# Side-chain replacements in a nanobody against a ribbon-helix-helix protein

The target is a ribbon-helix-helix domain-containing protein from Alphaproteobacteria.

Target sequence: MPPAIRKCSVSIAGHATSISLEADFWLALKAIAARRGVSLNALIAGIDSRREGNLSSALRVFVLNDLQALLTAAGFSTDPSPSDLSPDPDPPASSPPG

Starting nanobody, numbered sequentially along the chain: QVQLVESGGGLVQAGGSLTLSCVASGRPLWQYNVGWFRQAPGKEREFVAAIMAFSPDINYADSVKGRFTISRDDAKNTVYLQMNSLKPEETAVYYCAARTTADDPTRPENYYYWGQGTQVTVSS

Here is the predicted structure of the unmutated complex.
């Protein structure tokens, strides 16, 4: 199935902004906002205020970056030279500096 | 993968001030909740301050409120801890840490990425 593009209006700093993204990216953004404990609008506003390109592109790149951070926290490498140490998040009793 | 490096530690007299920096590479730090923790010899890691990625919420340990200020500079990919009116009991290794979850920001076990630490020594 080709991805469906959905257009939504989001309020950013009191201005309505129209955003078009594939449905899977909208679902991912909603899931990210929930995991981070923030509203979808706050998440998008934060990304918009720091973007270097158009907003739809910045949102897609953010989704990718967040997934990569999750994979690293879960113990999967996202770079060509992964650490030889445990993939698990650092437990509270261990010493974090090497 | 995000790499965190603290700097700005050193020796300071009681009542003095220091600014710590936490510089990130590999990923934009503005996307993370960032915390500062400290650990004195023989003690457990203690929460100092946290700044949230997508919320104006800032948290301070009661012992540092009014004296320490956490801030960020997204252009420099850096989080700062301004420490004023330093006390000798604040001698410790200071660590910055990062996470992407909504869990309690004061618990070290909720942070996935840690720097190597920077030593702060407050002489009486």
């Amino acid at each position: 199935m080709p991805p469906a593009i959905r257009k939504c209006s989001v309020s950013i700093a009191g201005h309505a902004t129209s955003i078009s993204l594939e449905a899977d990216f909208w679902l991912a953004l909603k899931a990210i906002a929930a995991r981070r404990g923030v509203s979808l609008n706050a998440l998008i506003a934060g990304i918009d205020s720091r973007r270097e390109g158009n907003l739809s592109s910045a949102l897609r790149v953010f989704v990718l970056n967040d997934l990569q951070a999750l994979l690293t926290a879960a113990g999967f490498s996202t770079d060509p030279s992964p650490s030889d140490l445990s993939p698990d998040p650092d437990p509270p009793a261990s010493s974090p500096p090497g | 993968q995000v790499q965190l490096v603290e700097s700005g530690g050193g020796l300071v007299q009681a009542g003095g001030s220091l600014t710590l920096s936490c510089v990130a590479s590999g990923r934009p730090l503005w996307q993370y909740n960032v915390g500062w923790f400290r650990q004195a010899p023989g003690k457990e890691r203690e929460f100092v301050a946290a700044i949230m990625a997508f919320s104006p919420d800032i948290n301070y340990a009661d012992s540092v409120k009014g004296r320490f200020t956490i801030s960020r500079d997204d252009a420099k990919n850096t989080v700062y801890l301004q420490m004023n009116s330093l006390k000798p009991e604040e001698t410790a290794v200071y660590y910055c840490a990062a996470r992407t979850t909504a869990d309690d920001p004061t618990r070290p076990e909720n942070y996935y990425y840690w720097g190597q630490g920077t030593q702060v020594t407050v002489s009486s």

All structures and binding effects described here are computed predictions, not measurements.

## Mutant 1: W30→Y and Y112→F

In the starting binder, our first reference, W30 in CDR1 lies against target I47 and R50, and Y112 in CDR3 touches target A73. Would W30→Y with Y112→F hurt binding?

Prediction: No, it should help, and this mutant becomes the reference. Y30 keeps only target R50, while F112 stays on target A73. The binder shifts: its R27 now leans on target N65 instead of Q68, and its Q1 leaves target T72. Neither replacement can be credited alone.

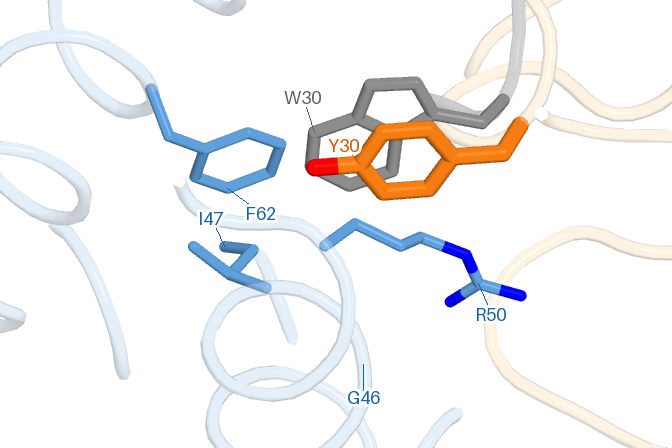
W30→Y near target I47 and R50, with the old side chain gray, the new one orange and target residues blue. Dashes in these pictures mark polar contacts in a single prediction; the discussion ignores those that don't recur across predictions.

## Mutant 2: R27→A and T100→I

Binder R27 in CDR1 touches target N65 and hydrogen-bonds to Q68. Binder T100 in CDR3 meets target R36 and makes a backbone hydrogen bond to R35. Do R27→A and T100→I weaken or strengthen the association?

Prediction: Likely neither, so the reference stays. A27 has no lasting contact, whereas I100 adds target A69 and L70. Binder Y30 also reaches target I47, and binder T101 reaches target R35. The new nonpolar packing may offset the loss of arginine's contacts.

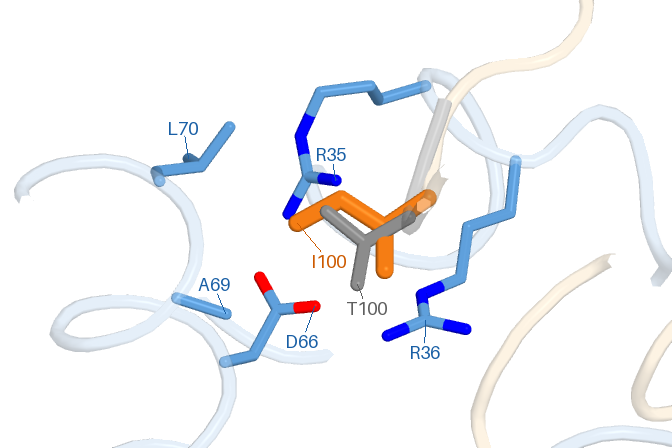
T100→I beside target R35, R36, A69 and L70.

## Mutant 3: V34→I

Binder V34 in CDR1 has no stable contact with the target. Is V34→I an upgrade over the reference?

Prediction: No, it is a modelled downgrade and is dropped. I34 also stays off the target, and binder R27 loses target N65. The extra methylene may nudge the loop from within.

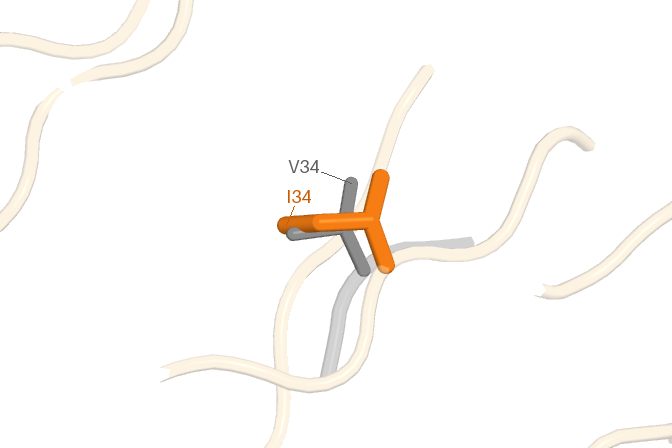
V34→I, with no target residue close enough to draw.

## Mutant 4: Y30→W, M52→A and F112→Y

Binder Y30 touches target R50, binder F112 touches target A73, and M52 in CDR2 has no regular partner. What do Y30→W, M52→A and F112→Y do to binding?

Prediction: They should impair it, and the reference stays. W30 regains target I47, Y112 adds packing and a hydrogen bond to the backbone of target T72, and A52 remains unengaged. These added contacts do not explain the decline.

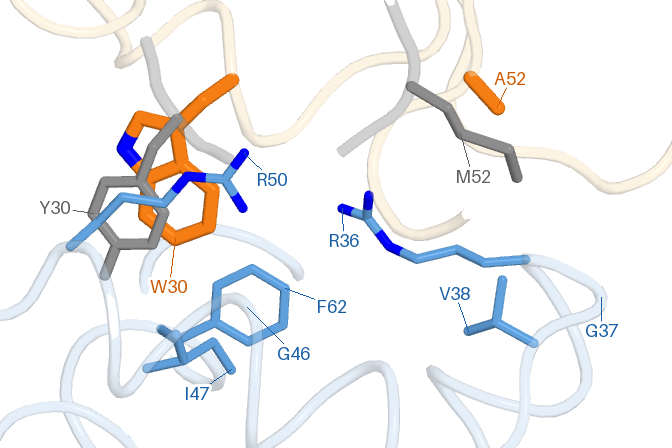
Y30→W and M52→A with target R36, V38, I47 and R50.

## Mutant 5: R27→L, T100→I and F112→V

The binder's R27 engages target N65 and Q68, its T100 meets target R35 and R36, and its F112 touches target A73. Would R27→L, T100→I and F112→V hurt how it sticks?

Prediction: No, they should help, and all are carried into the new reference. L27 gives up arginine's contacts, but I100 adds target A69 and L70, V112 spans target A69, T72 and A73, and binder T101 meets target R35. Short, branched valine plausibly fits this helical surface better than a ring, though this mutant does not isolate it.

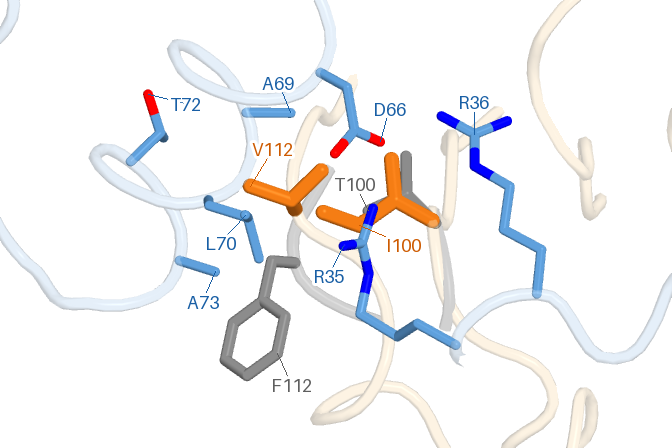
T100→I and F112→V with target R36, A69, L70, T72 and A73.

## Mutant 6: I100→V and T101→V

In CDR3, I100 contacts target R35, R36, A69 and L70, and T101 rests against target R35. Do I100→V and T101→V weaken or strengthen the association?

Prediction: Neither is expected, and the reference is kept. V100 loses target L70, while V101 still touches target R35. Both the reach to L70 and the threonine hydroxyl appear dispensable.

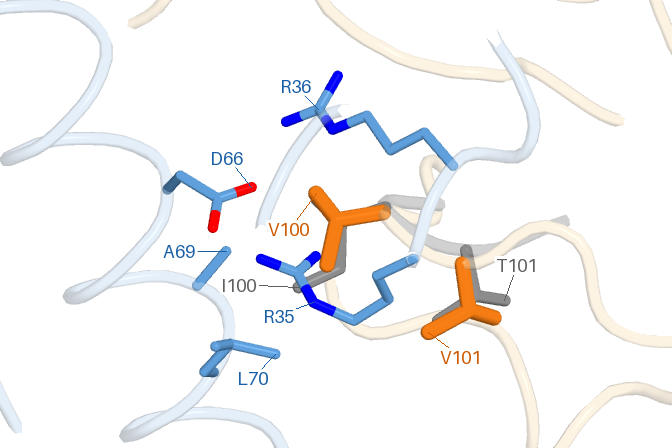
I100→V and T101→V near target R35, R36, A69 and L70.

## Mutant 7: V34→I

Binder V34 still sits away from the target, but the reference now carries L27, I100 and V112. Is V34→I an upgrade here?

Prediction: Yes, it is a computed upgrade and joins the reference. I34 gains no target contact, so the interface offers no explanation. The same replacement lost in mutant 3, suggesting that any effect on internal packing depends on the surrounding sequence.

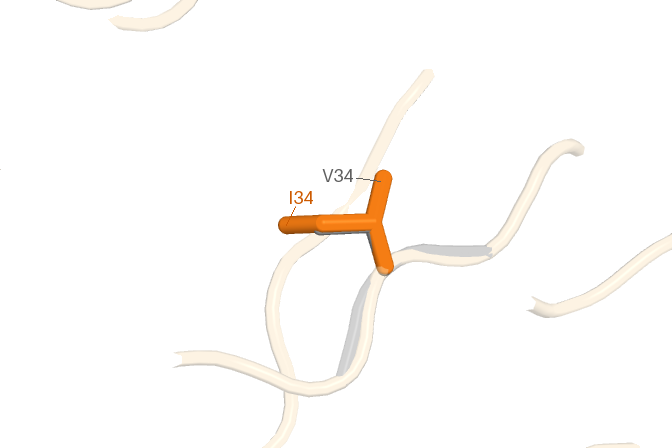
V34→I, with the old binder laid onto the new pose and no target residue near enough to draw.

## Mutant 8: F54→V and P108→T

Binder F54 in CDR2 nestles among target V38, L43, G46, I47 and F62, while P108 in CDR3 has no persistent contact. What do F54→V and P108→T do to binding?

Prediction: They should impair it greatly, and both are discarded. V54 touches only target V38, A42 and L43, and T108 finds no partner. Binder Q1 loses target D79, and binder Y30 loses target I47. Valine probably underfills this hydrophobic patch, although losing proline's rigidity could contribute.

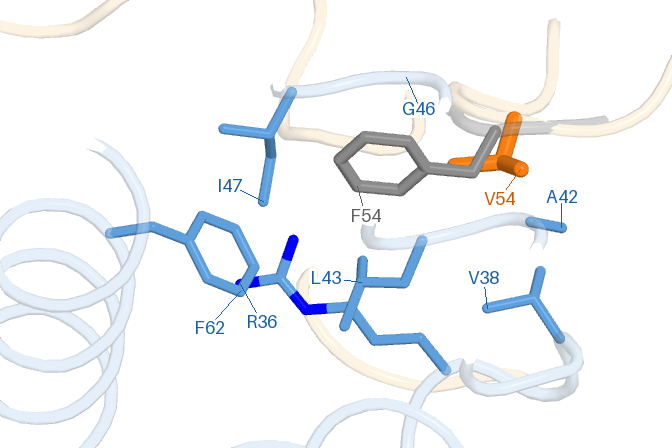
F54→V among target V38, A42, L43, G46, I47 and F62.

## Mutant 9: I100→V

Binder I100 lies against target R36, A69 and L70, with a backbone hydrogen bond to R35. Would I100→V alone hurt binding?

Prediction: No, it likely has no real effect, and I100 stays. Valine loses only target L70, supporting the inference from mutant 6 that this contact adds little.

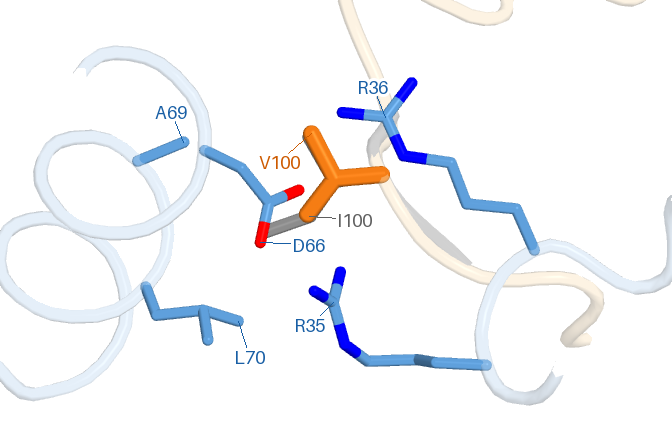
I100→V beside target R35, R36, A69 and L70.

## Mutant 10: Y30→W and M52→S

Binder Y30 now touches target I47 and R50, and binder M52 just grazes target R36, G37 and V38. Do Y30→W and M52→S weaken or strengthen the association?

Prediction: They should strengthen it, giving a new reference. W30 keeps the same partners, and S52 has none. The binder repositions: its L27 and Q31 settle against target N65, and its A53 makes a backbone hydrogen bond to target R50. Tryptophan with a small residue at 52 lost in mutant 4, so the gain may depend on serine itself or on the replacements adopted since.

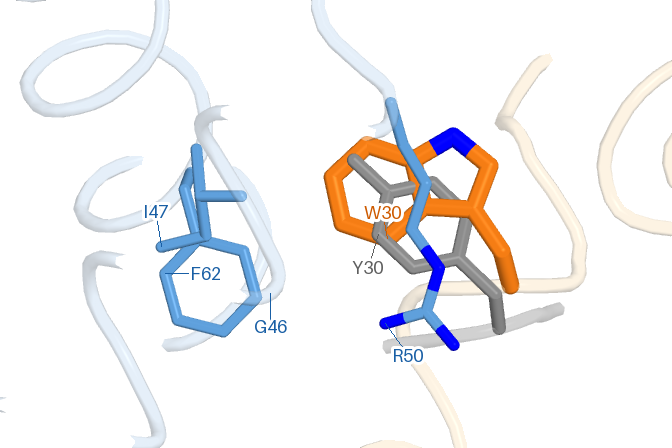
Y30→W near target G46, I47, R50 and F62.

## Mutant 11: L27→A, W30→Y and V112→F

The binder's L27 touches target N65, its W30 meets target I47 and R50, and its V112 covers target A69, T72 and A73. Are L27→A, W30→Y and V112→F together an upgrade?

Prediction: No, they are a large modelled downgrade, and the reference holds. A27 disengages, Y30 keeps its partners, and F112 retains only target A73. In the shifted complex, binder Q31 loses target N65 and binder Q1 loses its hydrogen bond to target D79. New contacts from binder Y32 and Y113 to target A69 apparently cannot compensate.

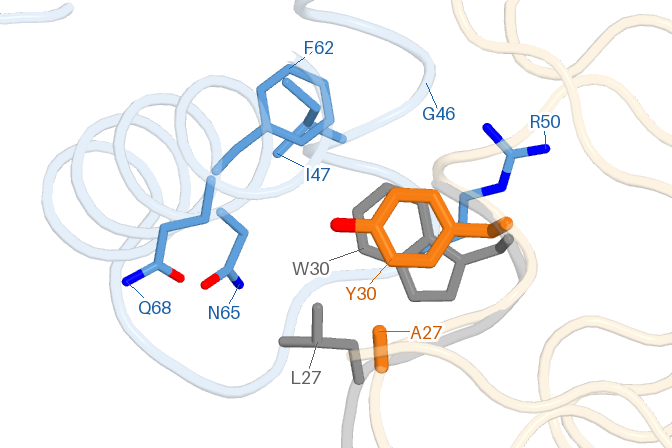
W30→Y and L27→A with target I47, R50, N65 and Q68.

## Mutant 12: L27→R and V112→Y

Binder L27 rests on target N65, and binder V112 on target A69, T72 and A73. What does restoring the starting residues, through L27→R and V112→Y, do to binding?

Prediction: It should impair binding severely, so neither is kept. R27 hydrogen-bonds to target N65 and Q68, but Y112 reaches only target A73. Binder Q31 loses target N65, and binder D74 no longer packs against target R50. The new hydrogen bonds seem unable to repay the poorer fit.

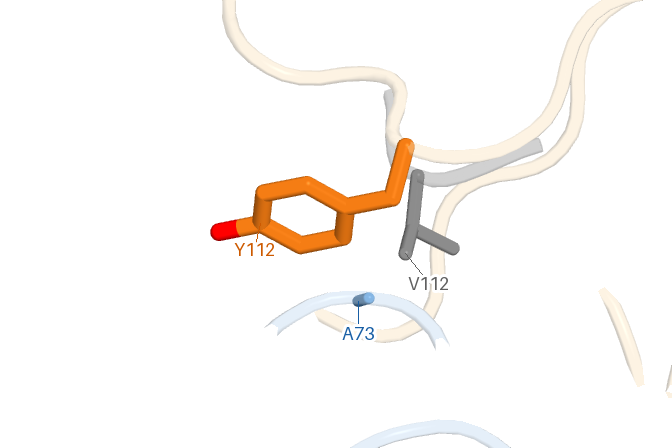
V112→Y near target A73, with the old binder laid onto the new pose.

## Mutant 13: W30→Y and V112→F

Binder W30 contacts target I47 and R50, while binder V112 contacts target A69, T72 and A73. Would W30→Y with V112→F hurt binding?

Prediction: Yes, it is expected to hurt badly, and the reference remains. Y30 loses target I47, though F112 keeps valine's partners. Binder L27 and Q31 stop packing against target N65, and binder A53 loses its hydrogen bond to target R50. Accommodating the ring at 112 may cost contacts elsewhere, but Y30 could share the blame.

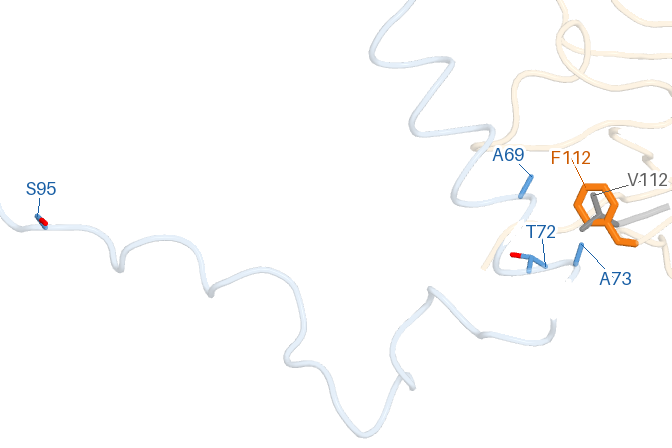
V112→F with target A69, T72, A73 and S95.

## Mutant 14: V112→L

Binder V112 sits against the target helix at A69, T72 and A73. Does V112→L weaken or strengthen the association?

Prediction: It should weaken it sharply, so valine stays. L112 touches only target A73. Binder F54 gains target R36, but binder Q31 loses target N65 and binder D74 loses its packing against target R50. Leucine is also nonpolar but is longer and branches farther out, so shape probably matters here.

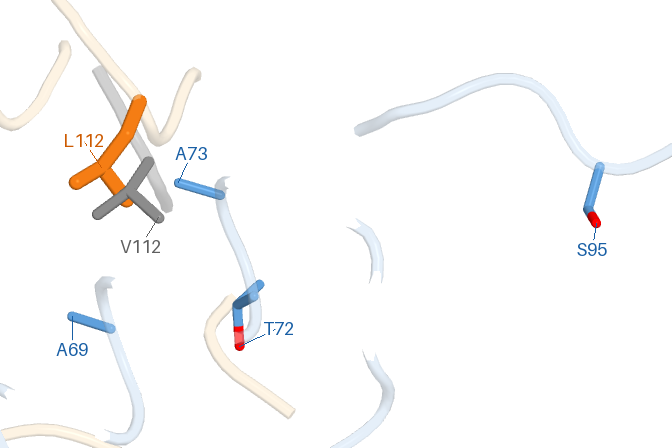
V112→L beside target A69, T72, A73 and S95.

## Mutant 15: D57→N and T106→S

Neither D57 in CDR2 nor T106 in CDR3 consistently touches the target. Is D57→N with T106→S an upgrade?

Prediction: No, it is likely a sideways move, and the reference is unchanged. Neither new residue engages the target, which may be why removing a charge and a methyl group matters little.

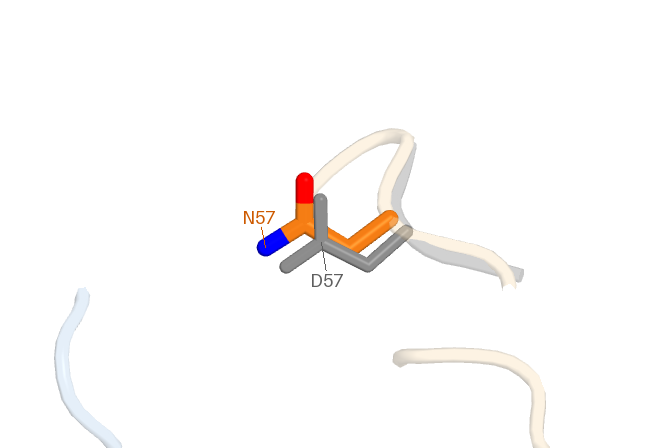
D57→N, with no target residue within drawing range.

## Mutant 16: V112→F

Binder V112 meets target A69, T72 and A73. What does V112→F alone do to binding?

Prediction: It should impair it greatly, and it is not adopted. F112 keeps only target A73. Binder Y32 and F54 gain target A69 and R36, respectively, but binder Q31 loses target N65 and binder Q1 loses its hydrogen bond to target D79. This replacement alone suffices for a large decline, probably because its bulk disturbs how the binder sits.

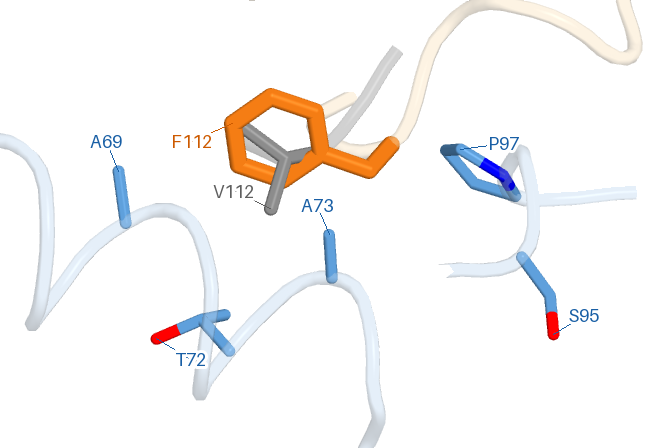
V112→F near target A69, T72, A73, S95 and P97.

## The resulting design

Mutant 10 is the overall best and is predicted to bind far better than the start. It carries R27→L, V34→I, M52→S, T100→I and Y112→V, with position 30 back at tryptophan.

Final sequence: QVQLVESGGGLVQAGGSLTLSCVASGLPLWQYNIGWFRQAPGKEREFVAAISAFSPDINYADSVKGRFTISRDDAKNTVYLQMNSLKPEETAVYYCAARITADDPTRPENYVYWGQGTQVTVSS

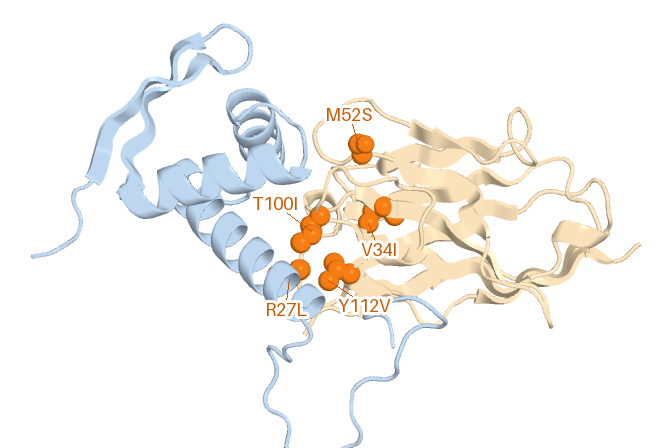
The whole final complex, with the target pale blue, the binder pale orange and side chains that differ from the start as orange spheres.

## What this target wants from a binder

The predictions most clearly favor compact, branched valine at binder position 112, facing target A69, T72 and A73. At binder position 100, isoleucine and valine serve about equally against target R36 and A69, alongside backbone hydrogen bonds from binder positions 100 and 102 to target R35.

Around target I47, the predictions favor aromatic side chains. Binder F54 fills the patch formed with target V38, L43 and F62, and a ring at binder position 30 lies against target R50, with the choice of tryptophan or tyrosine depending on context. Binder L27 and S52 belong to the best combination without being tested alone, while I34 helps in one background and hurts in another.

The predictions argue against leucine or an aromatic ring at 112, probably against shrinking F54, and against changes that pull binder Q31 from target N65. They appear to reward a close fit across the interface more than added contacts or hydrogen bonds alone.